The target is a DUF1330 domain-containing protein from a Hyphomicrobiales bacterium.

Target sequence: MPAIMIALNTINRENPEALAAYADGAMPLIKAAGGKLAGRYVYEETIVGGGFPDVVFTVEFPSAQIIKDLFNSEAYQALIPHRNKAFTSFNVCICNAP

Starting nanobody, numbered sequentially along the chain like the target: QVKLQESGGGLVQPGESLTLSCAVSVRMSDVQKAGWYRQAPGKQREMVASISKSGYTKYLDSVKGRFTVSRDNTKNTVKLQMNSLKPEDTAIYYCNADYFGGDFLYDYWGQGTQVTVSS

All structures and binding effects described here are computed rather than measured.

The first step is S52D+Y106L. The binder's S52, in CDR2, hydrogen-bonds to target E44, while Y106, in CDR3, lies against target A20 and A23 and hydrogen-bonds to D24. In this variant, predicted recognition of the target is far poorer, and the starting design remains the running best. No reliable binding geometry emerges. Aspartate may repel E44, and leucine cannot bond to D24, but either substitution could be responsible.

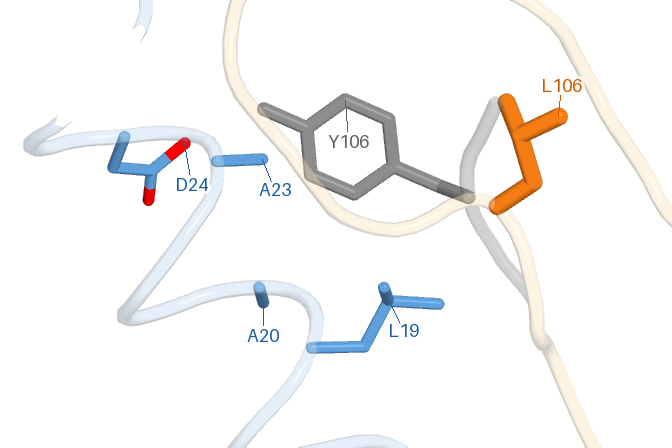
Y106L near target L19, A20, A23 and D24, with the variant laid onto the earlier pose, the old side chain gray, the new one orange and target residues blue. Throughout, dashed lines are the polar contacts of just the one model drawn; the text counts only contacts that most of the models share.

D98L+D103L+L105F alters CDR3, where D98 forms a salt bridge with target R13, D103 pairs with target R40 and touches M27 and L37, and L105 rests on target V55. The variant is predicted to perform on par with the running best and is not kept. L98 only grazes target I11, but L103 meets M27, I30 and L37, and F105 spans V42 and V55. Added nonpolar contact may offset the lost salt bridges.

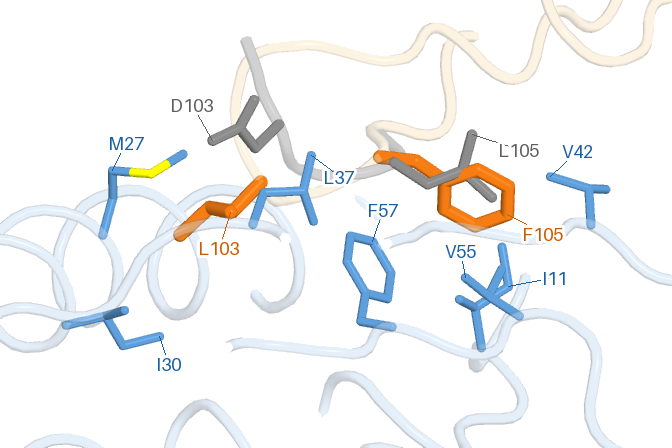
D103L and L105F beside target M27, I30, L37, V42 and V55.

Next comes M28I, at a CDR1 position with no lasting contact with the target. Predicted affinity improves, and the variant becomes the running best. I28 also stays clear of the target, although the binder's framework Y37 now leans on target R13. An indirect effect on loop shape is possible, but the contacts do not establish a cause.

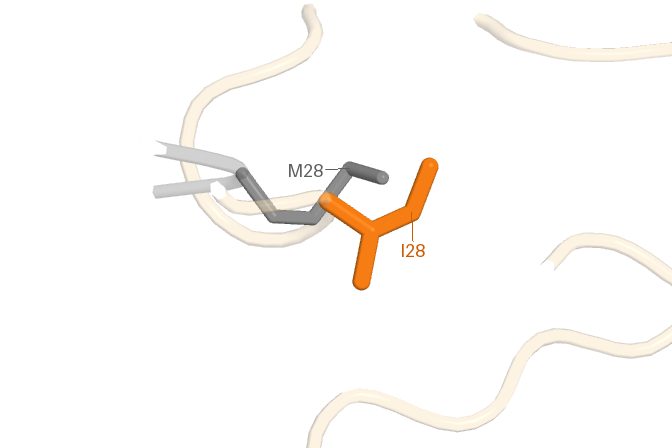
M28I, with no target residue close enough to be drawn.

D98E+F104R+L105V replaces the CDR3 partner of target R13, a phenylalanine lying on target A23, M27 and F57, and the leucine on target V55. With these substitutions, predicted binding weakens sharply, and they are dropped. The complex cannot be modelled with confidence. A charged arginine amid nonpolar residues is a plausible cost, as is the shorter reach of valine.

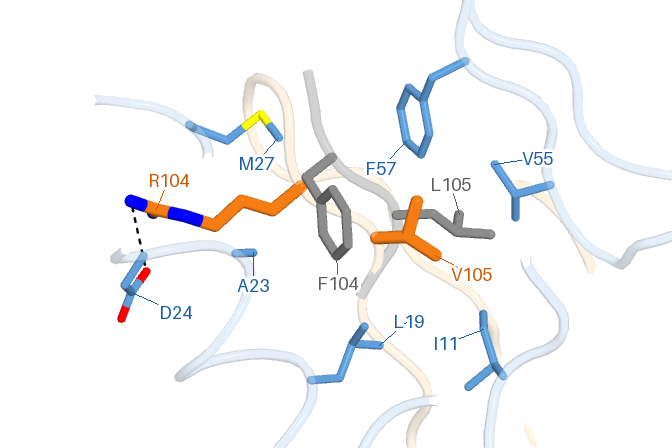
F104R and L105V near target A23, M27, V55 and F57.

In S54H+D107V, the CDR2 serine being replaced hydrogen-bonds to target E44, and the CDR3 aspartate forms a salt bridge with target R13. Predicted recognition is far better, and both substitutions are carried forward. H54 only brushes E44, whereas V107 nestles against target I11, R13 and L19. The binder also gains a salt bridge from R45 to target E14 and a hydrogen bond from N96 to R13. Valine probably suits this greasy patch, with other binder residues satisfying the arginine, though this step does not separate the substitutions.

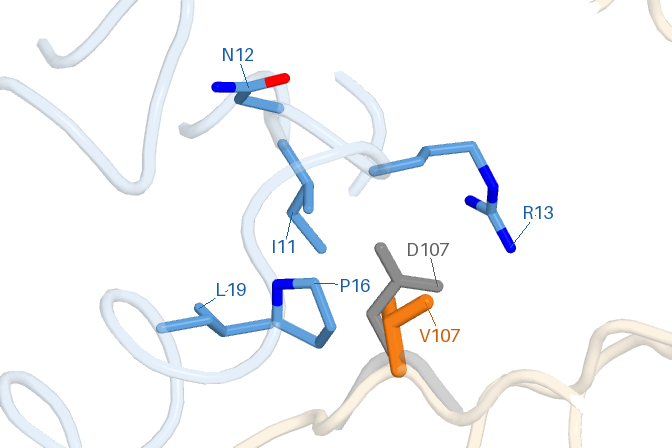
D107V among target I11, R13, P16 and L19.

F100Q+F104S removes two CDR3 rings: F100 covers target R40, V42 and F57, and F104 covers target A23, A26, M27 and I30. The variant is predicted to perform worse than the running best and is set aside. Q100 hydrogen-bonds to R40 but leaves V42 and F57, S104 scarcely reaches A23 and M27, and the binder's G102 loses its backbone bond to R40. The new polar bond apparently cannot repay these combined losses.

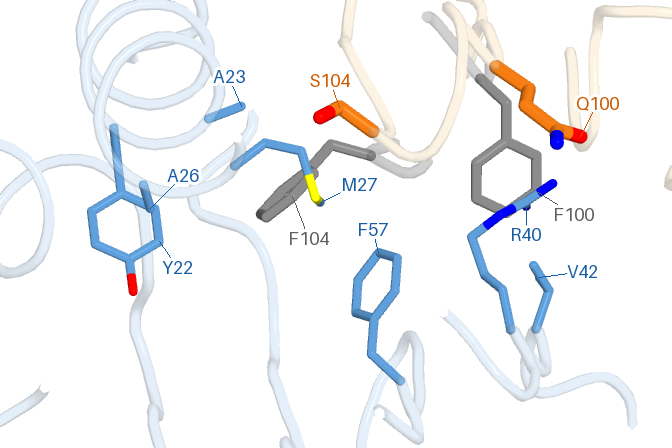
F104S and F100Q near target A23, M27, R40, V42 and F57.

G102E+Y106I changes that glycine, whose backbone bonds to target R40, and the tyrosine that touches target A20, A23 and D24. Predicted affinity worsens, so neither is retained. E102 preserves the backbone bond without adding a salt bridge, while I106 touches only target L19. Losing the tyrosine's ring and hydroxyl is a likely cost, although the glycine's flexibility may matter too.

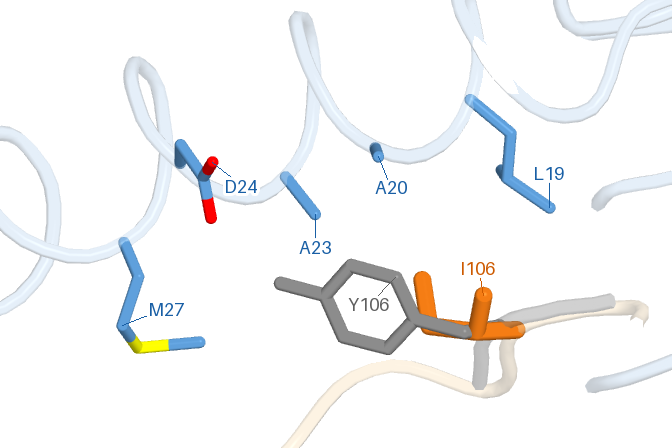
Y106I beside target L19, A20, A23 and D24.

F104H+L105Q places polar side chains where the binder meets target A23, A26, M27 and I30 through F104, and target I11 and V55 through L105. Predicted binding weakens greatly, and the running best stands. H104 stays on much the same helical surface, but Q105 loses V55, and the binder's S52 no longer bonds to target E44. An amide is probably a poor match for the hydrocarbon surroundings of position 105, though histidine may share the blame.

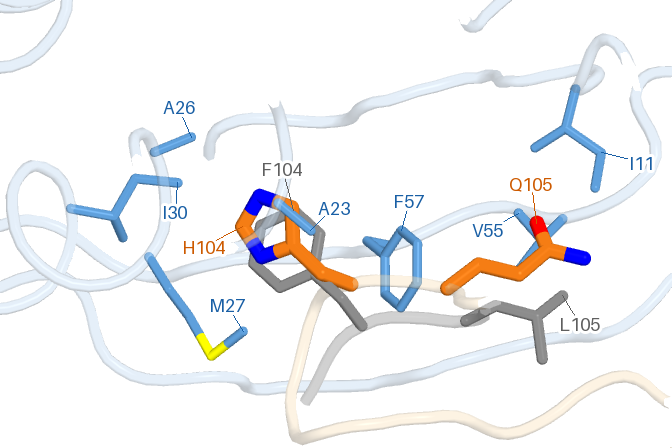
F104H and L105Q near target I11, A23, M27, I30 and V55.

F100W, made alone, enlarges the ring lying over target R40, V42 and F57. Predicted recognition is intact but no better, so phenylalanine stays. W100 covers the same residues. The binder's D103 gains a salt bridge with R40 and F104 reaches target F57, while L105 loses target I11 and V55. The site seems to accept either aromatic, with the extra bulk merely redistributing nearby contacts.

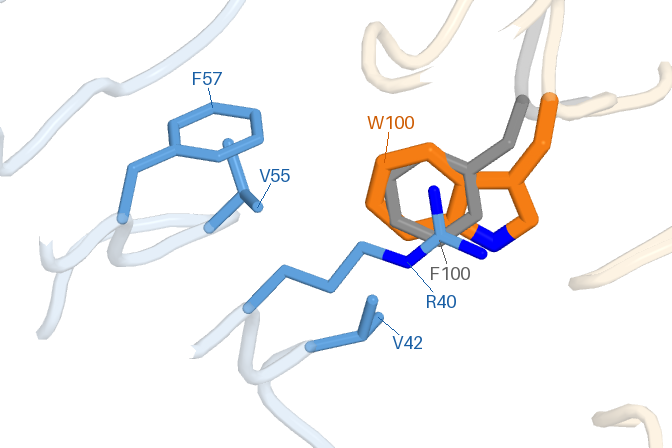
F100W against target R40, V42, V55 and F57.

I28M+H54S+V107S restores two starting residues and puts serine at binder position 107. Beforehand, I28 is clear of the target, H54 skims target E44, and V107 contacts target I11, R13 and L19. The variant is predicted to perform worse than the running best and is discarded. M28 makes no steady contact, S54 bonds to E44 and S107 to R13, but the valine's nonpolar contacts and the bridge from binder R45 to target E14 disappear. This fits a preference for a hydrophobe at 107, although undoing M28I could also explain the decline.

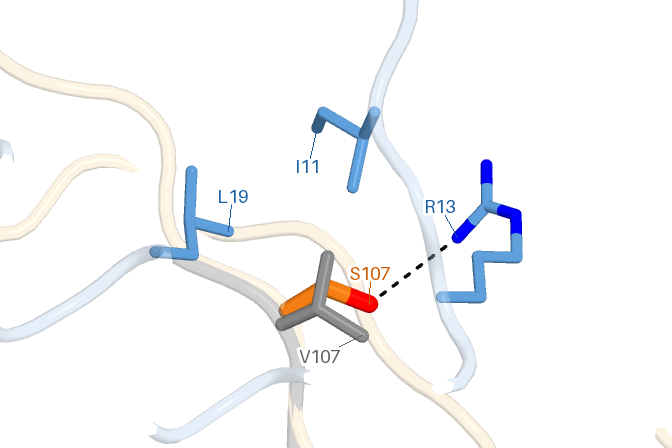
V107S beside target I11, R13 and L19.

T57A+G101R+F104N involves a CDR2 threonine that stays off the target, a CDR3 glycine that just reaches target M27, and the ring on target A23, A26, M27 and I30. Predicted affinity improves, and all three substitutions enter the running best. Neither A57 nor R101 makes a persistent target contact. N104 remains against A23 and M27 and hydrogen-bonds to the backbone of A23, which may compensate for the lost ring. The other substitutions could act through loop conformation, so none can be credited alone.

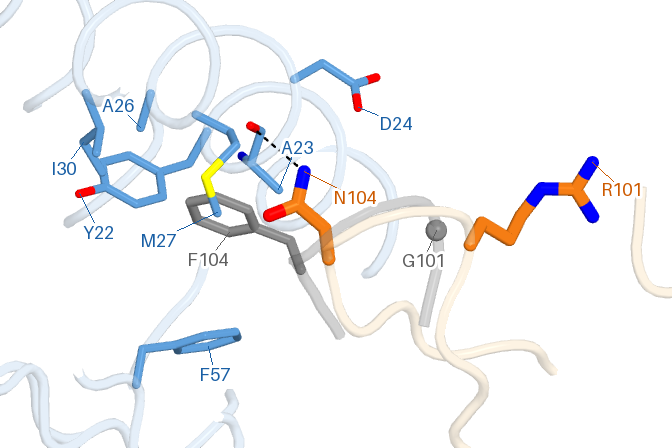
F104N and G101R near target A23, A26, M27 and I30.

Y56F+D103E+L105S follows. The binder's Y56 lies along target E44 and E45, and L105 rests on target V55. D103 now touches target M27 and L37, pairs with K31 and bonds through its backbone to R40. Predicted binding weakens sharply, and the variant is abandoned. F56 keeps the tyrosine's contacts, but E103 shifts to target I30 and F57, S105 moves to L19, and the binder's N104 loses its bond to A23. The cost probably lies in this displacement of CDR3.

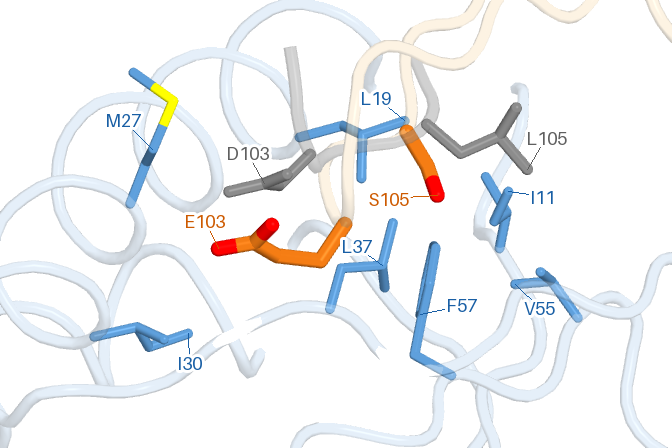
D103E and L105S near target L19, I30, V55 and F57, with the old binder laid onto the new pose.

D103S+L105A shortens the same CDR3 side chains, the aspartate by target M27, K31, L37 and R40 and the leucine on target V55. Predicted recognition is far poorer, leaving the running best unchanged. S103 settles on target F57, A105 makes only glancing contacts, and the bond from binder N104 to target A23 again disappears. Since the earlier leucine and phenylalanine at these positions were tolerated, adequate nonpolar bulk, especially at 105, may matter more than charge.

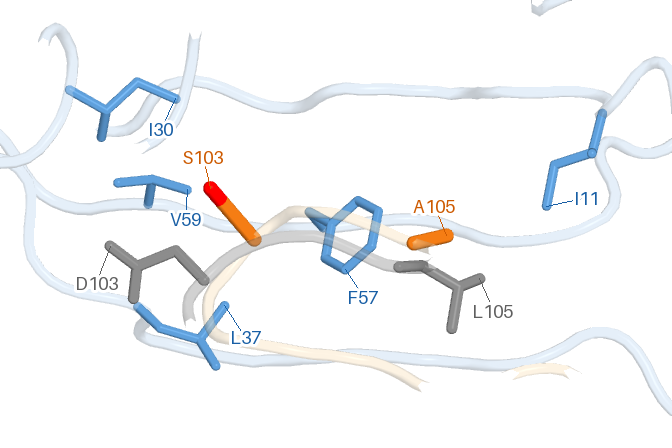
D103S and L105A near target I11, I30, L37 and F57, with the old binder laid onto the new pose.

H54S+N104F reverts the binder's histidine, now hydrogen-bonded to target E44, and its asparagine on target A23 and M27. The variant is predicted to perform on par with the running best and is not adopted. S54 bonds to E44 as well, and F104 lies on target Y22, A23 and M27, while binder D103 loses target M27 and K31. Unless opposing effects cancel, neither H54 nor N104 is essential, which points toward D107V and toward T57A or G101R as sources of the earlier gains.

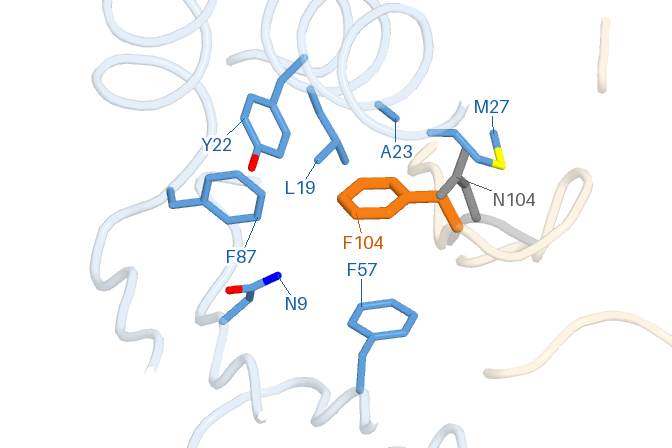
N104F beside target Y22, A23, M27 and F57.

F100G+D103E+Y106H changes the CDR3 ring over target R40, V42 and F57, the aspartate paired with target K31, and the tyrosine at target A20, A23 and D24. Predicted affinity worsens greatly, and the substitutions are dropped. G100 offers only a backbone bond to R40, E103 keeps target M27 and L37 but not K31, and H106 retains just A20. The binder's N104 also leaves A23 and M27. Losing both large aromatics likely loosens the loop's hold on strand and helix alike.

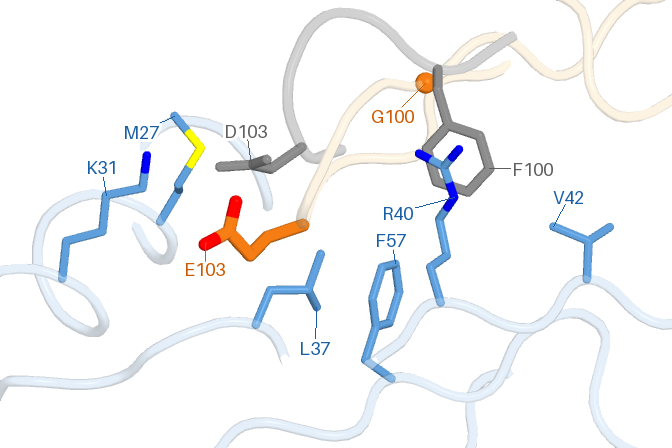
D103E and F100G near target M27, K31, L37, R40, V42 and F57.

F100Q+G102D alters the binder's ring on target R40, V42 and F57 together with the glycine whose backbone bonds to R40. Predicted binding weakens, so the running best is retained. Q100 touches only R40, D102 makes no stable contact, and binder L105 slips off target V55. An acid near R40 does not guarantee a salt bridge, and glutamine again seems unable to stand in for a ring.

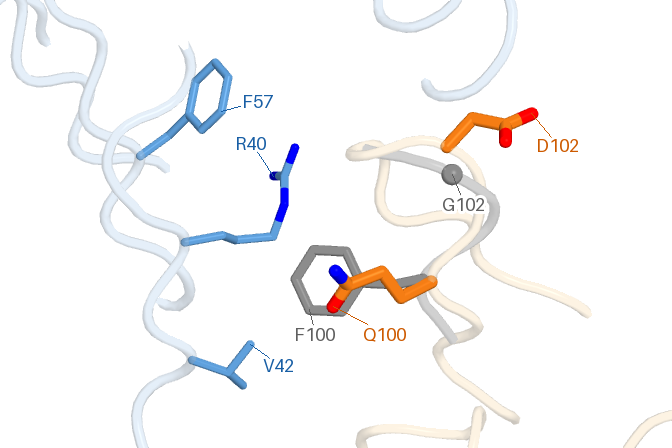
F100Q and G102D near target R40, V42 and F57.

Y56R+N104W replaces the CDR2 tyrosine along target E44 and E45 and the CDR3 asparagine bonded to the backbone of target A23. Predicted recognition is poorer, and the variant is not kept. R56 adds a salt bridge with E45, and W104 contacts target A23, M27 and F57 without the backbone bond. Binder D103 trades its bridge to target K31 for one to R40. These contacts look reasonable and do not clearly explain the decline.

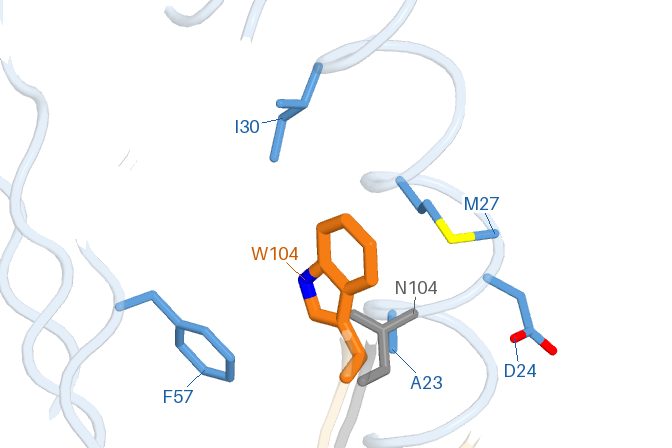
N104W beside target A23, M27, I30 and F57.

The overall best design carries M28I+S54H+T57A+G101R+F104N+D107V. It has a confidently modelled interface and is predicted to bind far better than the starting nanobody.

Final sequence: QVKLQESGGGLVQPGESLTLSCAVSVRISDVQKAGWYRQAPGKQREMVASISKHGYAKYLDSVKGRFTVSRDNTKNTVKLQMNSLKPEDTAIYYCNADYFRGDNLYVYWGQGTQVTVSS

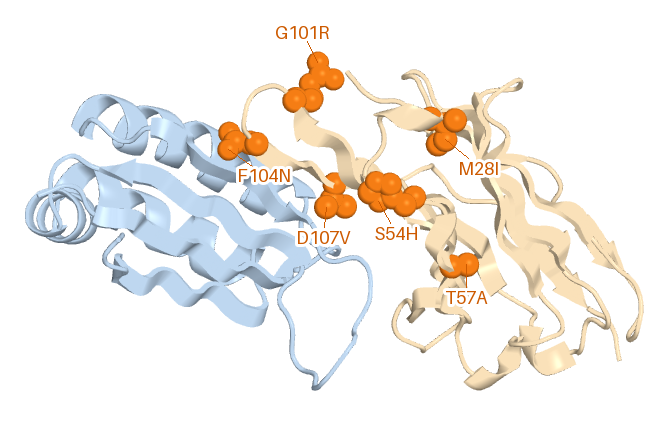
The whole final complex, with the target pale blue, the binder pale orange and side chains that differ from the start as orange spheres.

The predictions favor a binder whose CDR3 covers the nonpolar surface between the target's helix and strands, though most preferences are inferred from combined substitutions. Binder position 100 suits an aromatic over target R40, V42 and F57, position 105 a leucine or phenylalanine on target V55, and position 107 a small hydrophobe such as valine by target I11 and L19. Tyrosine at 106 supplies both a ring for target A20 and A23 and a hydroxyl for D24. Position 104 accepts asparagine or phenylalanine, and 103 aspartate or, in one combination, leucine.

Around this core, the models favor polar partners for target R13 and E14 from binder Y37, N96, D98 and R45, and for target E44 from S52 and a histidine or serine at 54, with Y56 alongside. Isoleucine at binder position 28 helps without touching the target, and A57 and R101 are worth keeping together. The predictions argue against small or polar residues at binder positions 100 and 105, replacing Y106, lengthening D103 to glutamate, and placing acids at 52 or 102.